The target is a GntR-family regulatory protein from Micromonosporaceae, possibly a single domain of it. The site considered here spans helices and neighbouring loops, with both charged and hydrophobic side chains.

Target sequence: MSEAAYLQVARDIREQVSSGQLKPGDKLPSFAALCESYGVSNTVIRAAMLLLKAEGLIDGRQGKGVYITKTPPR

Starting antibody Fv: VH: QVQLVQSGAEVKKPGASVKVSCKASGYSFDIHAINWMRQAPGQGLEWMGWIRANGGRKTYADKFQGRVTFTLDTSISTAYMELSRLRSDDTAVYYCARGRGFQINLKYWGQGTLVTVSS VL: DVVMTQSPLSLPVTLGQPASISCRSSQSVLASSGFTYLHWYLQKPGQSPQLLIYLVSNRASGVPDRFSGSGSGTDFTLKISRVEAEDVGVYYCMQVLDFRPTFGQGTKLEIK

Folding the sequences together gives this model.
Amino acid sequence: MSEAAYLQVARDIREQVSSGQLKPGDKLPSFAALCESYGVSNTVIRAAMLLLKAEGLIDGRQGKGVYITKTPPR
Amino acid sequence: QVQLVQSGAEVKKPGASVKVSCKASGYSFDIHAINWMRQAPGQGLEWMGWIRANGGRKTYADKFQGRVTFTLDTSISTAYMELSRLRSDDTAVYYCARGRGFQINLKYWGQGTLVTVSS
Amino acid sequence: DVVMTQSPLSLPVTLGQPASISCRSSQSVLASSGFTYLHWYLQKPGQSPQLLIYLVSNRASGVPDRFSGSGSGTDFTLKISRVEAEDVGVYYCMQVLDFRPTFGQGTKLEIK
Repeated sequence: MSEAAYLQVARDIREQVSSGQLKPGDKLPSFAALCESYGVSNTVIRAAMLLLKAEGLIDGRQGKGVYITKTPPR
Repeated sequence: QVQLVQSGAEVKKPGASVKVSCKASGYSFDIHAINWMRQAPGQGLEWMGWIRANGGRKTYADKFQGRVTFTLDTSISTAYMELSRLRSDDTAVYYCARGRGFQINLKYWGQGTLVTVSS
Repeated sequence: DVVMTQSPLSLPVTLGQPASISCRSSQSVLASSGFTYLHWYLQKPGQSPQLLIYLVSNRASGVPDRFSGSGSGTDFTLKISRVEAEDVGVYYCMQVLDFRPTFGQGTKLEIK
């Protein structure tokens, strides 16, 4: 049984953080680059990013992009 | 458009070192891993490792650990691969490549740099 | 390390006929995320490799639809429905488990 694509993207990014491939403060690629990298639509990337933001793993910085958080969310 | 432009061909003697450059243009050189591969004459592709601007992280293939060094100069969008203690079986075309995101689905490739090691 | 084994290593094909290239991994290349990081490249004579297929079955931008990829687990296939002269070159599969890629040996496709 396949998992929804946005959950797969979110898990992949989460695993990169837990393994140390992505570190706190690292900037993520653009949504366009993520779409190409994962072979998914913008809607899928947006859903994955919303999930990761809700989990406190990523943080948006207006005009600067999306980053791995430096501290656990409150 | 992303372009990766590598430095020119080199001829080296055994025991020397070589440093190949890979300059990115048409895109900010900041978050994408630069992968290095080589291809000996008539042979297949061999991955040597990657380096990423975020945090200066790098990974070397086991075969090259201890002999290869990757560096970046983000101010000029250039990656470097230095291979030391050269021997004749290091003769190959060396390629830099990257994906569009941080996944290793190498969309953009440099033109290759021939390094010849001969006595 | 994950060993990728391609077959055939040499593939002479008549223009307009189909071609099929097999790639087998020494272990599953399914990431725990659910993605299968299996990619195909074509190196045309005298050129750098170019990405054809990523994540098993996705065609890269500009790749004609006569190219298709499939497979799962340890067995993967690249198919060309009708070979054209421009398809000549060496085809490589590549896996990327744990961000440590390994390539197959290559399959040389040539027109007979």

Residues are numbered sequentially along each chain, not by an antibody convention. Every structure and outcome here is computed rather than measured. Each variant is made from, and compared with, the best design so far, called the incumbent. The first incumbent is the starting Fv, which has no reliable placement on the target.

## Variant 1

Does heavy-chain His32→Gln leave affinity intact?

Result: Yes, predicted affinity is about the same. Neither design docks convincingly, so contacts offer no explanation. The starting design stays.

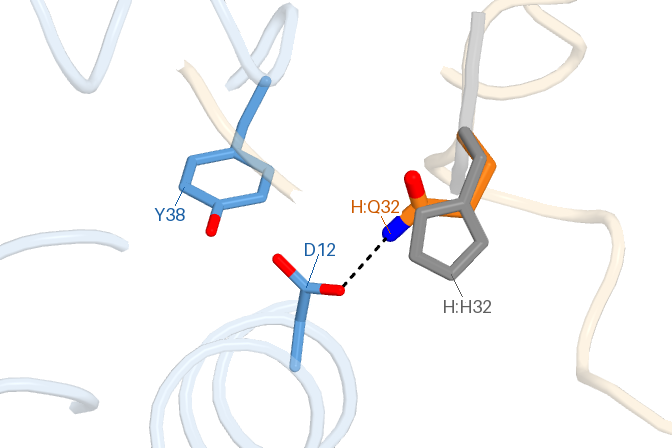
Heavy-chain His32→Gln, superimposed, with target Asp12 and Tyr38; close-ups show old side chains gray, new ones orange and target residues blue. Each close-up shows one of several predicted models, with close polar atoms joined by dashes; only those that persist from model to model count as bonds in the text.

## Variant 2

Would heavy-chain Asn105→Met disrupt binding?

Result: No, modelled binding looks undisturbed. Exchanging this CDR-H3 amide for a hydrophobic side chain leaves the placement unresolved, and the incumbent stands.

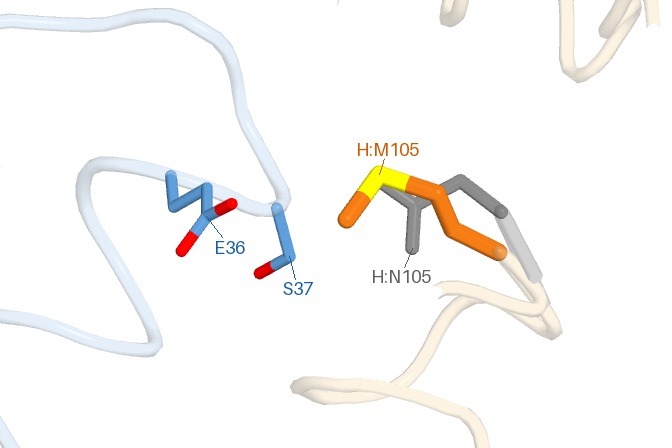
Heavy-chain Asn105→Met with target Glu36 and Ser37.

## Variant 3

If we introduce heavy-chain His32→Val and Arg100→Ala, should the binder improve?

Result: Yes, a large improvement is expected, and both carry forward. The Fv now docks, with Ala100 of CDR-H3 against target Glu36, while Val32 of CDR-H1 makes no lasting contact. A small side chain may let CDR-H3 approach the helix, though this variant isolates neither substitution.

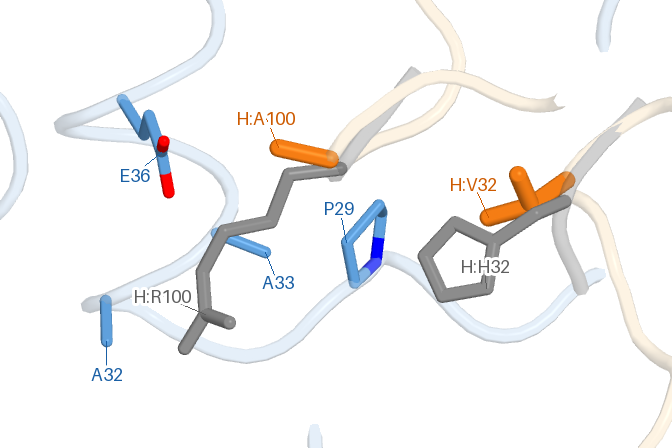
Heavy-chain Arg100→Ala and His32→Val with target Pro29, Ala32, Ala33 and Glu36.

## Variant 4

What is the net effect of heavy-chain Asp30→Glu, Arg52→Trp and Ile104→Arg?

Result: A net gain in predicted binding, and all three carry forward. In CDR-H2, position 52 trades a hydrogen bond to the target Gln21 backbone for packing against target Leu22. Arg104 forms a salt bridge with target Asp12, where isoleucine had no stable partner. Position 30 stays disengaged. Hydrophobic burial and charge pairing may both contribute.

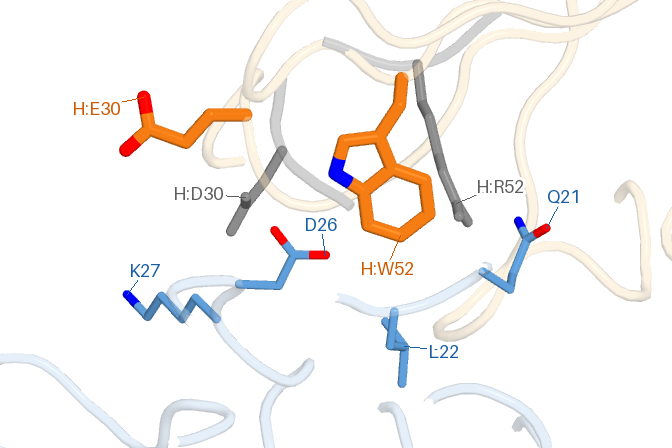
Heavy-chain Arg52→Trp and Asp30→Glu with target Gln21, Leu22, Asp26 and Lys27.

## Variant 5

Light-chain Phe99→Lys: keep or toss?

Result: Toss; predicted binding worsens sharply. The CDR-L3 ring rests against target Gln16 and Gln21, and with lysine the Fv has no dependable placement. A flexible, charged side chain probably cannot replace that flat surface.

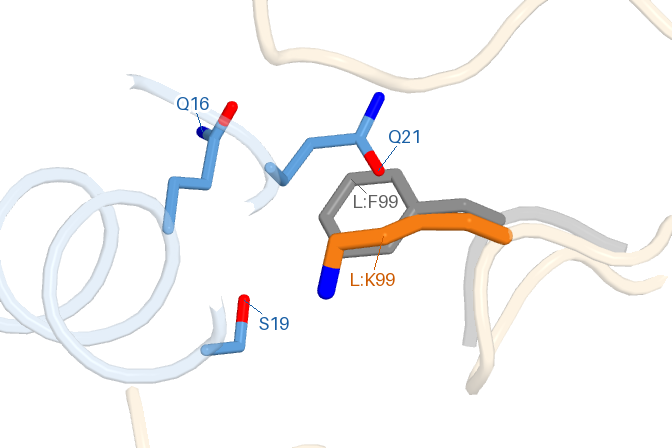
Light-chain Phe99→Lys, superimposed, with target Gln16, Ser19 and Gln21.

## Variant 6

Do heavy-chain Arg57→Lys and Ala100→Tyr, with light-chain Phe99→Gly, leave affinity intact?

Result: No, predicted affinity drops steeply. Lys57 keeps the salt bridge to target Asp26 but loses packing against target Lys23. The Fv shifts, and Tyr100 and Gly99 only graze target Gln21. Added bulk at one position and a missing ring at the other are both plausible causes.

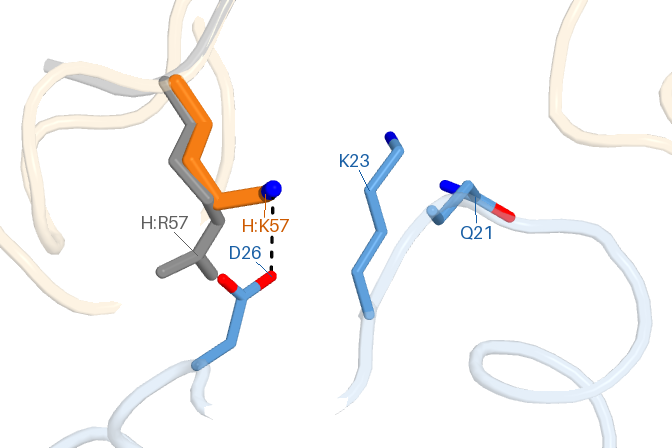
Heavy-chain Arg57→Lys, superimposed, with target Gln21, Lys23 and Asp26.

## Variant 7

Would heavy-chain Phe102→Leu, with light-chain Tyr54→Asp and Leu55→His, disrupt binding?

Result: Yes, modelled binding is severely disrupted. In CDR-H3, leucine misses target Ile13 and Leu28, which phenylalanine reaches, suggesting an underfilled hydrophobic patch. Framework Asp54 loses tyrosine's hydrogen bond to the target Glu36 backbone, while His55 still meets target Tyr38. Their individual costs are unresolved.

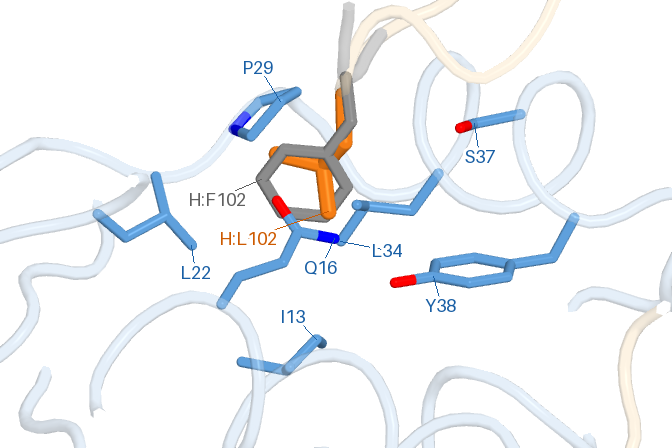
Heavy-chain Phe102→Leu with target Ile13, Gln16, Leu22, Pro29, Leu34, Ser37 and Tyr38.

## Variant 8

Should we expect heavy-chain Val32→His to improve the binder?

Result: Yes, improvement is expected, and this becomes the incumbent. Histidine, the starting residue, lies against target Pro29, whereas valine has no steady partner. Ring-against-proline packing may explain the gain, alongside a new hydrogen bond from heavy-chain Arg57 to the target Gln21 backbone. This suggests that Arg100→Ala drives the gain in variant 3.

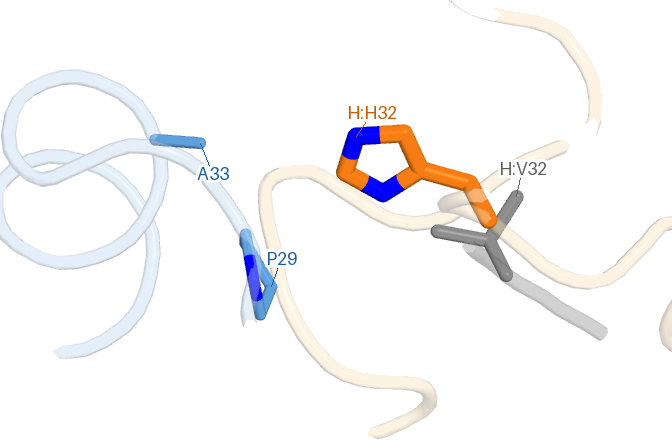
Heavy-chain Val32→His with target Pro29 and Ala33.

## Variant 9

What is the net effect of heavy-chain Trp52→Arg, Ala100→Ser and Lys107→Asp?

Result: A large net loss in predicted binding. The Fv no longer docks reliably. In the incumbent, Lys107 pairs with target Glu36, which aspartate would probably repel. Removing tryptophan from target Leu22 may add to the cost.

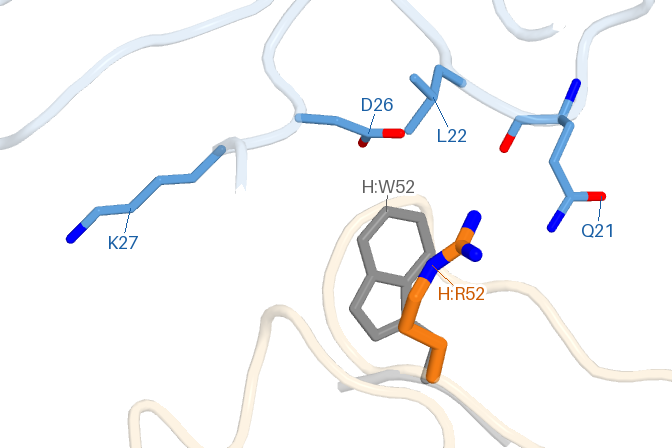
Heavy-chain Trp52→Arg, superimposed, with target Gln21, Leu22, Asp26 and Lys27.

## Variant 10

Light-chain Phe35→Leu and Tyr37→Asp: keep or toss?

Result: Toss; computed binding worsens. In CDR-L1, Leu35 retains target Tyr38 but exchanges target Gln8 and Val9 for Asp12. Asp37 gives up tyrosine's hydrogen bond to target Asp12 and may bring like charges together.

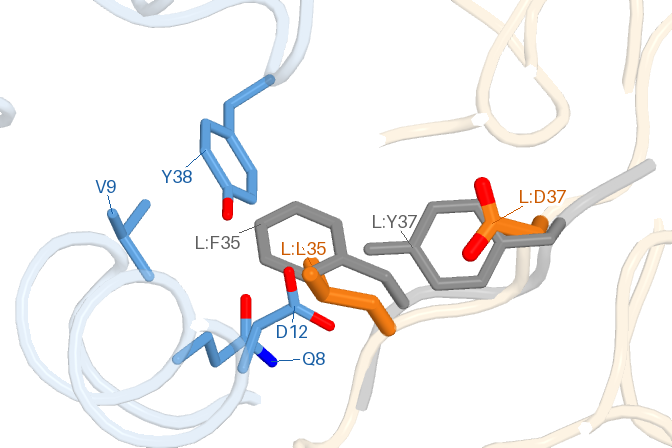
Light-chain Phe35→Leu and Tyr37→Asp with target Gln8, Val9, Asp12 and Tyr38.

## Variant 11

Do heavy-chain Trp52→Gly and light-chain Phe99→Thr leave affinity intact?

Result: No, predicted affinity falls greatly. Glycine loses the packing against target Leu22, and threonine reaches target Gln21 but not Gln16. Removing two aromatic side chains likely leaves less surface buried.

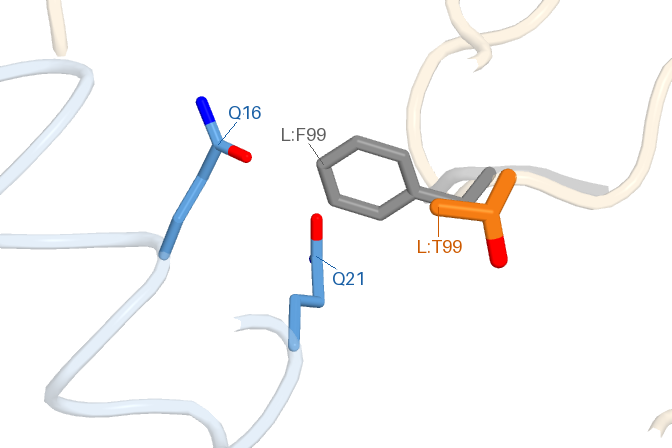
Light-chain Phe99→Thr with target Gln16 and Gln21.

## Variant 12

Would heavy-chain Arg57→Leu disrupt binding?

Result: Yes, severe disruption is predicted. This CDR-H2 arginine grips a target loop, hydrogen-bonding to the Gln21 backbone, lying along Lys23 and pairing with Asp26. Leucine can supply neither polar interaction, which probably explains why no trustworthy placement remains.

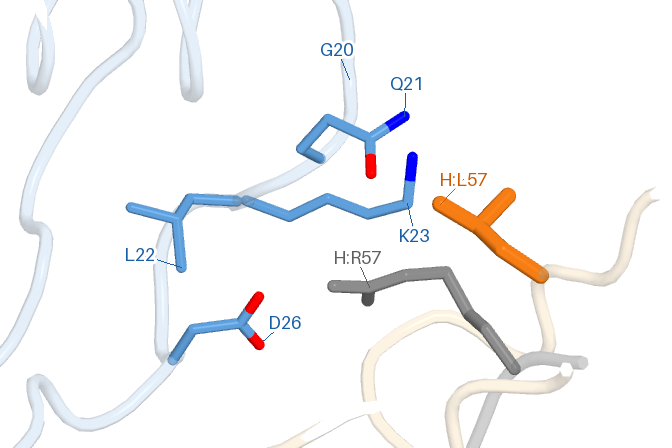
Heavy-chain Arg57→Leu with target Gly20, Gln21, Leu22, Lys23 and Asp26.

## Variant 13

If we introduce heavy-chain Ile31→Val, should the binder improve?

Result: No, expect no meaningful change. Both side chains rest against target Lys27 and Pro29, so isoleucine's extra carbon appears dispensable. The incumbent keeps Ile31.

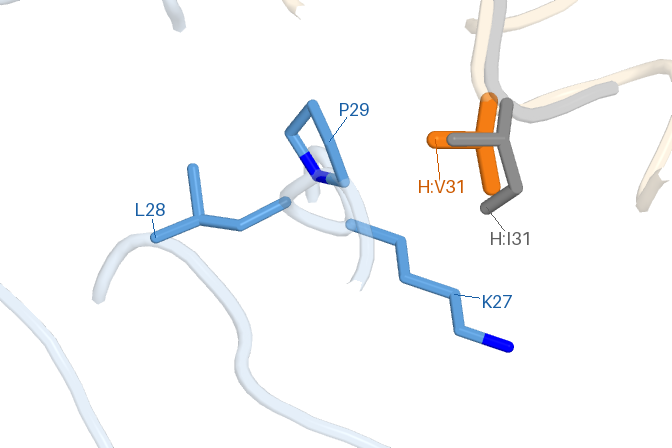
Heavy-chain Ile31→Val with target Lys27, Leu28 and Pro29.

## Variant 14

What is the net effect of light-chain Ser33→Pro, Tyr37→Pro and Phe99→Ser?

Result: A large net loss in modelled binding. Docking becomes uncertain. The prolines remove hydroxyls from two residues that hydrogen-bond to target Asp12, and may distort CDR-L1. Serine also lacks the ring that covers target Gln16 and Gln21.

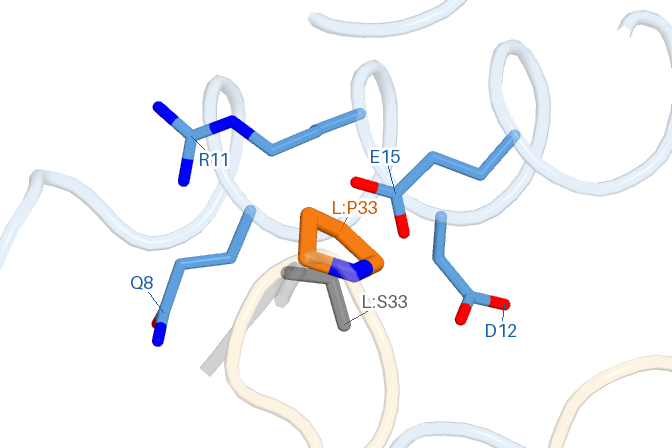
Light-chain Ser33→Pro, superimposed, with target Gln8, Arg11, Asp12 and Glu15.

## Variant 15

Heavy-chain Asn54→Ser and Lys107→Ala: keep or toss?

Result: Toss; predicted binding is far worse. Alanine forfeits both packing and a salt bridge with target Glu36. Position 54 only brushes the target before and after, making the lost lysine the likelier, though unproven, cause.

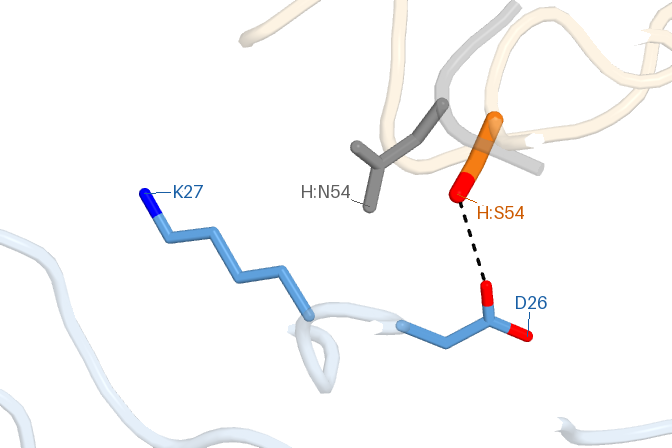
Heavy-chain Asn54→Ser with target Asp26 and Lys27.

## Variant 16

Do heavy-chain Trp52→Arg and light-chain Phe35→Tyr leave affinity intact?

Result: No, computed affinity drops sharply. Arg52 leaves target Leu22 for Glu36, Tyr38 and Gly39. Tyr35 leaves target Gln8, Val9 and Tyr38 to hydrogen-bond with the Lys27 backbone. Such different partners suggest a rearranged interface, which obscures each substitution's role.

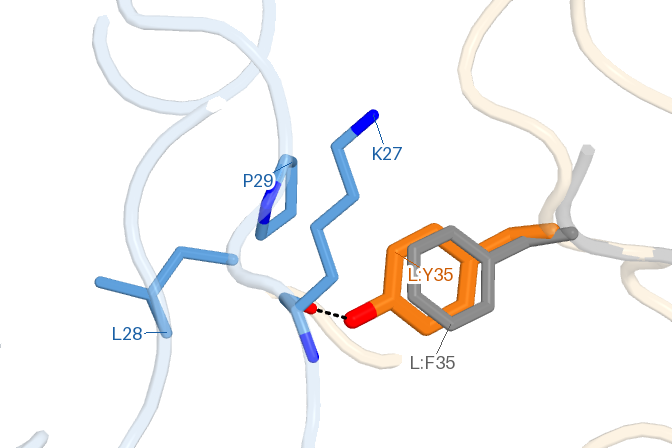
Light-chain Phe35→Tyr, superimposed, with target Lys27, Leu28 and Pro29.

## Variant 17

Would heavy-chain Trp52→Arg, Ala100→Arg and Lys107→Ala disrupt binding?

Result: Yes, predicted binding suffers greatly. Arg52 swaps packing against target Leu22 for a hydrogen bond to the Gln21 backbone. Ala107 loses the salt bridge to target Glu36, and Arg100 touches that glutamate without replacing the bridge. Where the positive charge sits seems to matter.

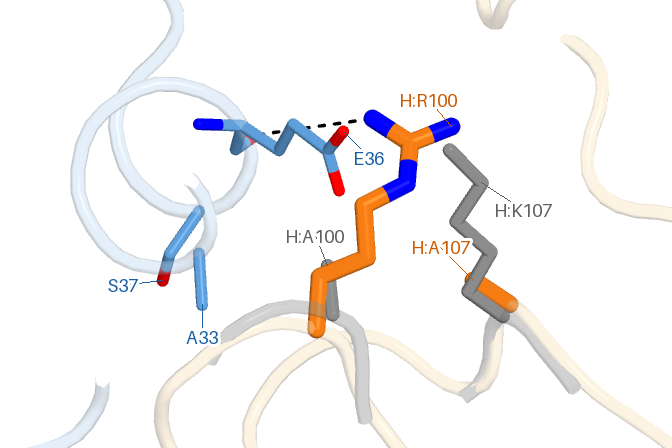
Heavy-chain Ala100→Arg and Lys107→Ala with target Ala33, Glu36 and Ser37.

## What the target wants

The best design overall is variant 8, predicted to bind far better than the start and with a confidently modelled interface. It carries heavy-chain Asp30→Glu, Arg52→Trp, Arg100→Ala and Ile104→Arg.

Final Fv: VH: QVQLVQSGAEVKKPGASVKVSCKASGYSFEIHAINWMRQAPGQGLEWMGWIWANGGRKTYADKFQGRVTFTLDTSISTAYMELSRLRSDDTAVYYCARGAGFQRNLKYWGQGTLVTVSS VL: DVVMTQSPLSLPVTLGQPASISCRSSQSVLASSGFTYLHWYLQKPGQSPQLLIYLVSNRASGVPDRFSGSGSGTDFTLKISRVEAEDVGVYYCMQVLDFRPTFGQGTKLEIK

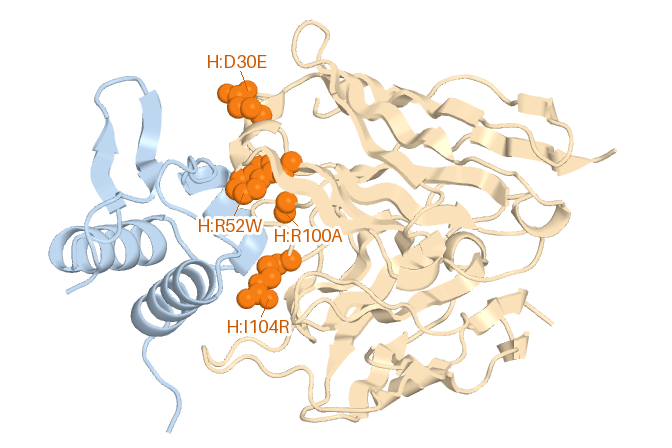
The final complex, target pale blue and binder pale orange, with side chains that differ from the start as orange spheres.

The predictions favor aromatic packing flanked by complementary charges. On the heavy chain, Phe102 covers the target's hydrophobic patch of Ile13, Leu22, Leu28, Pro29, Leu34 and Tyr38, while Trp52 meets target Leu22 and His32 meets target Pro29. Light-chain Phe35 and Phe99 extend the packing to target Val9 and Gln16, respectively.

Heavy-chain Arg57, Arg104 and Lys107 pair with target Asp26, Asp12 and Glu36, in that order, and light-chain Ser33 and Tyr37 add hydrogen bonds to target Asp12. Heavy-chain position 100 appears to suit a small alanine, while position 31 accepts isoleucine or valine.

Single substitutions support heavy-chain His32 and Arg57 and light-chain Phe99 most directly; the other preferences rest on combined changes. The predictions favor designs that avoid shrinking the aromatic residues, removing the salt bridges, crowding heavy-chain position 100, or placing acidic side chains beside target Asp12 and Glu36.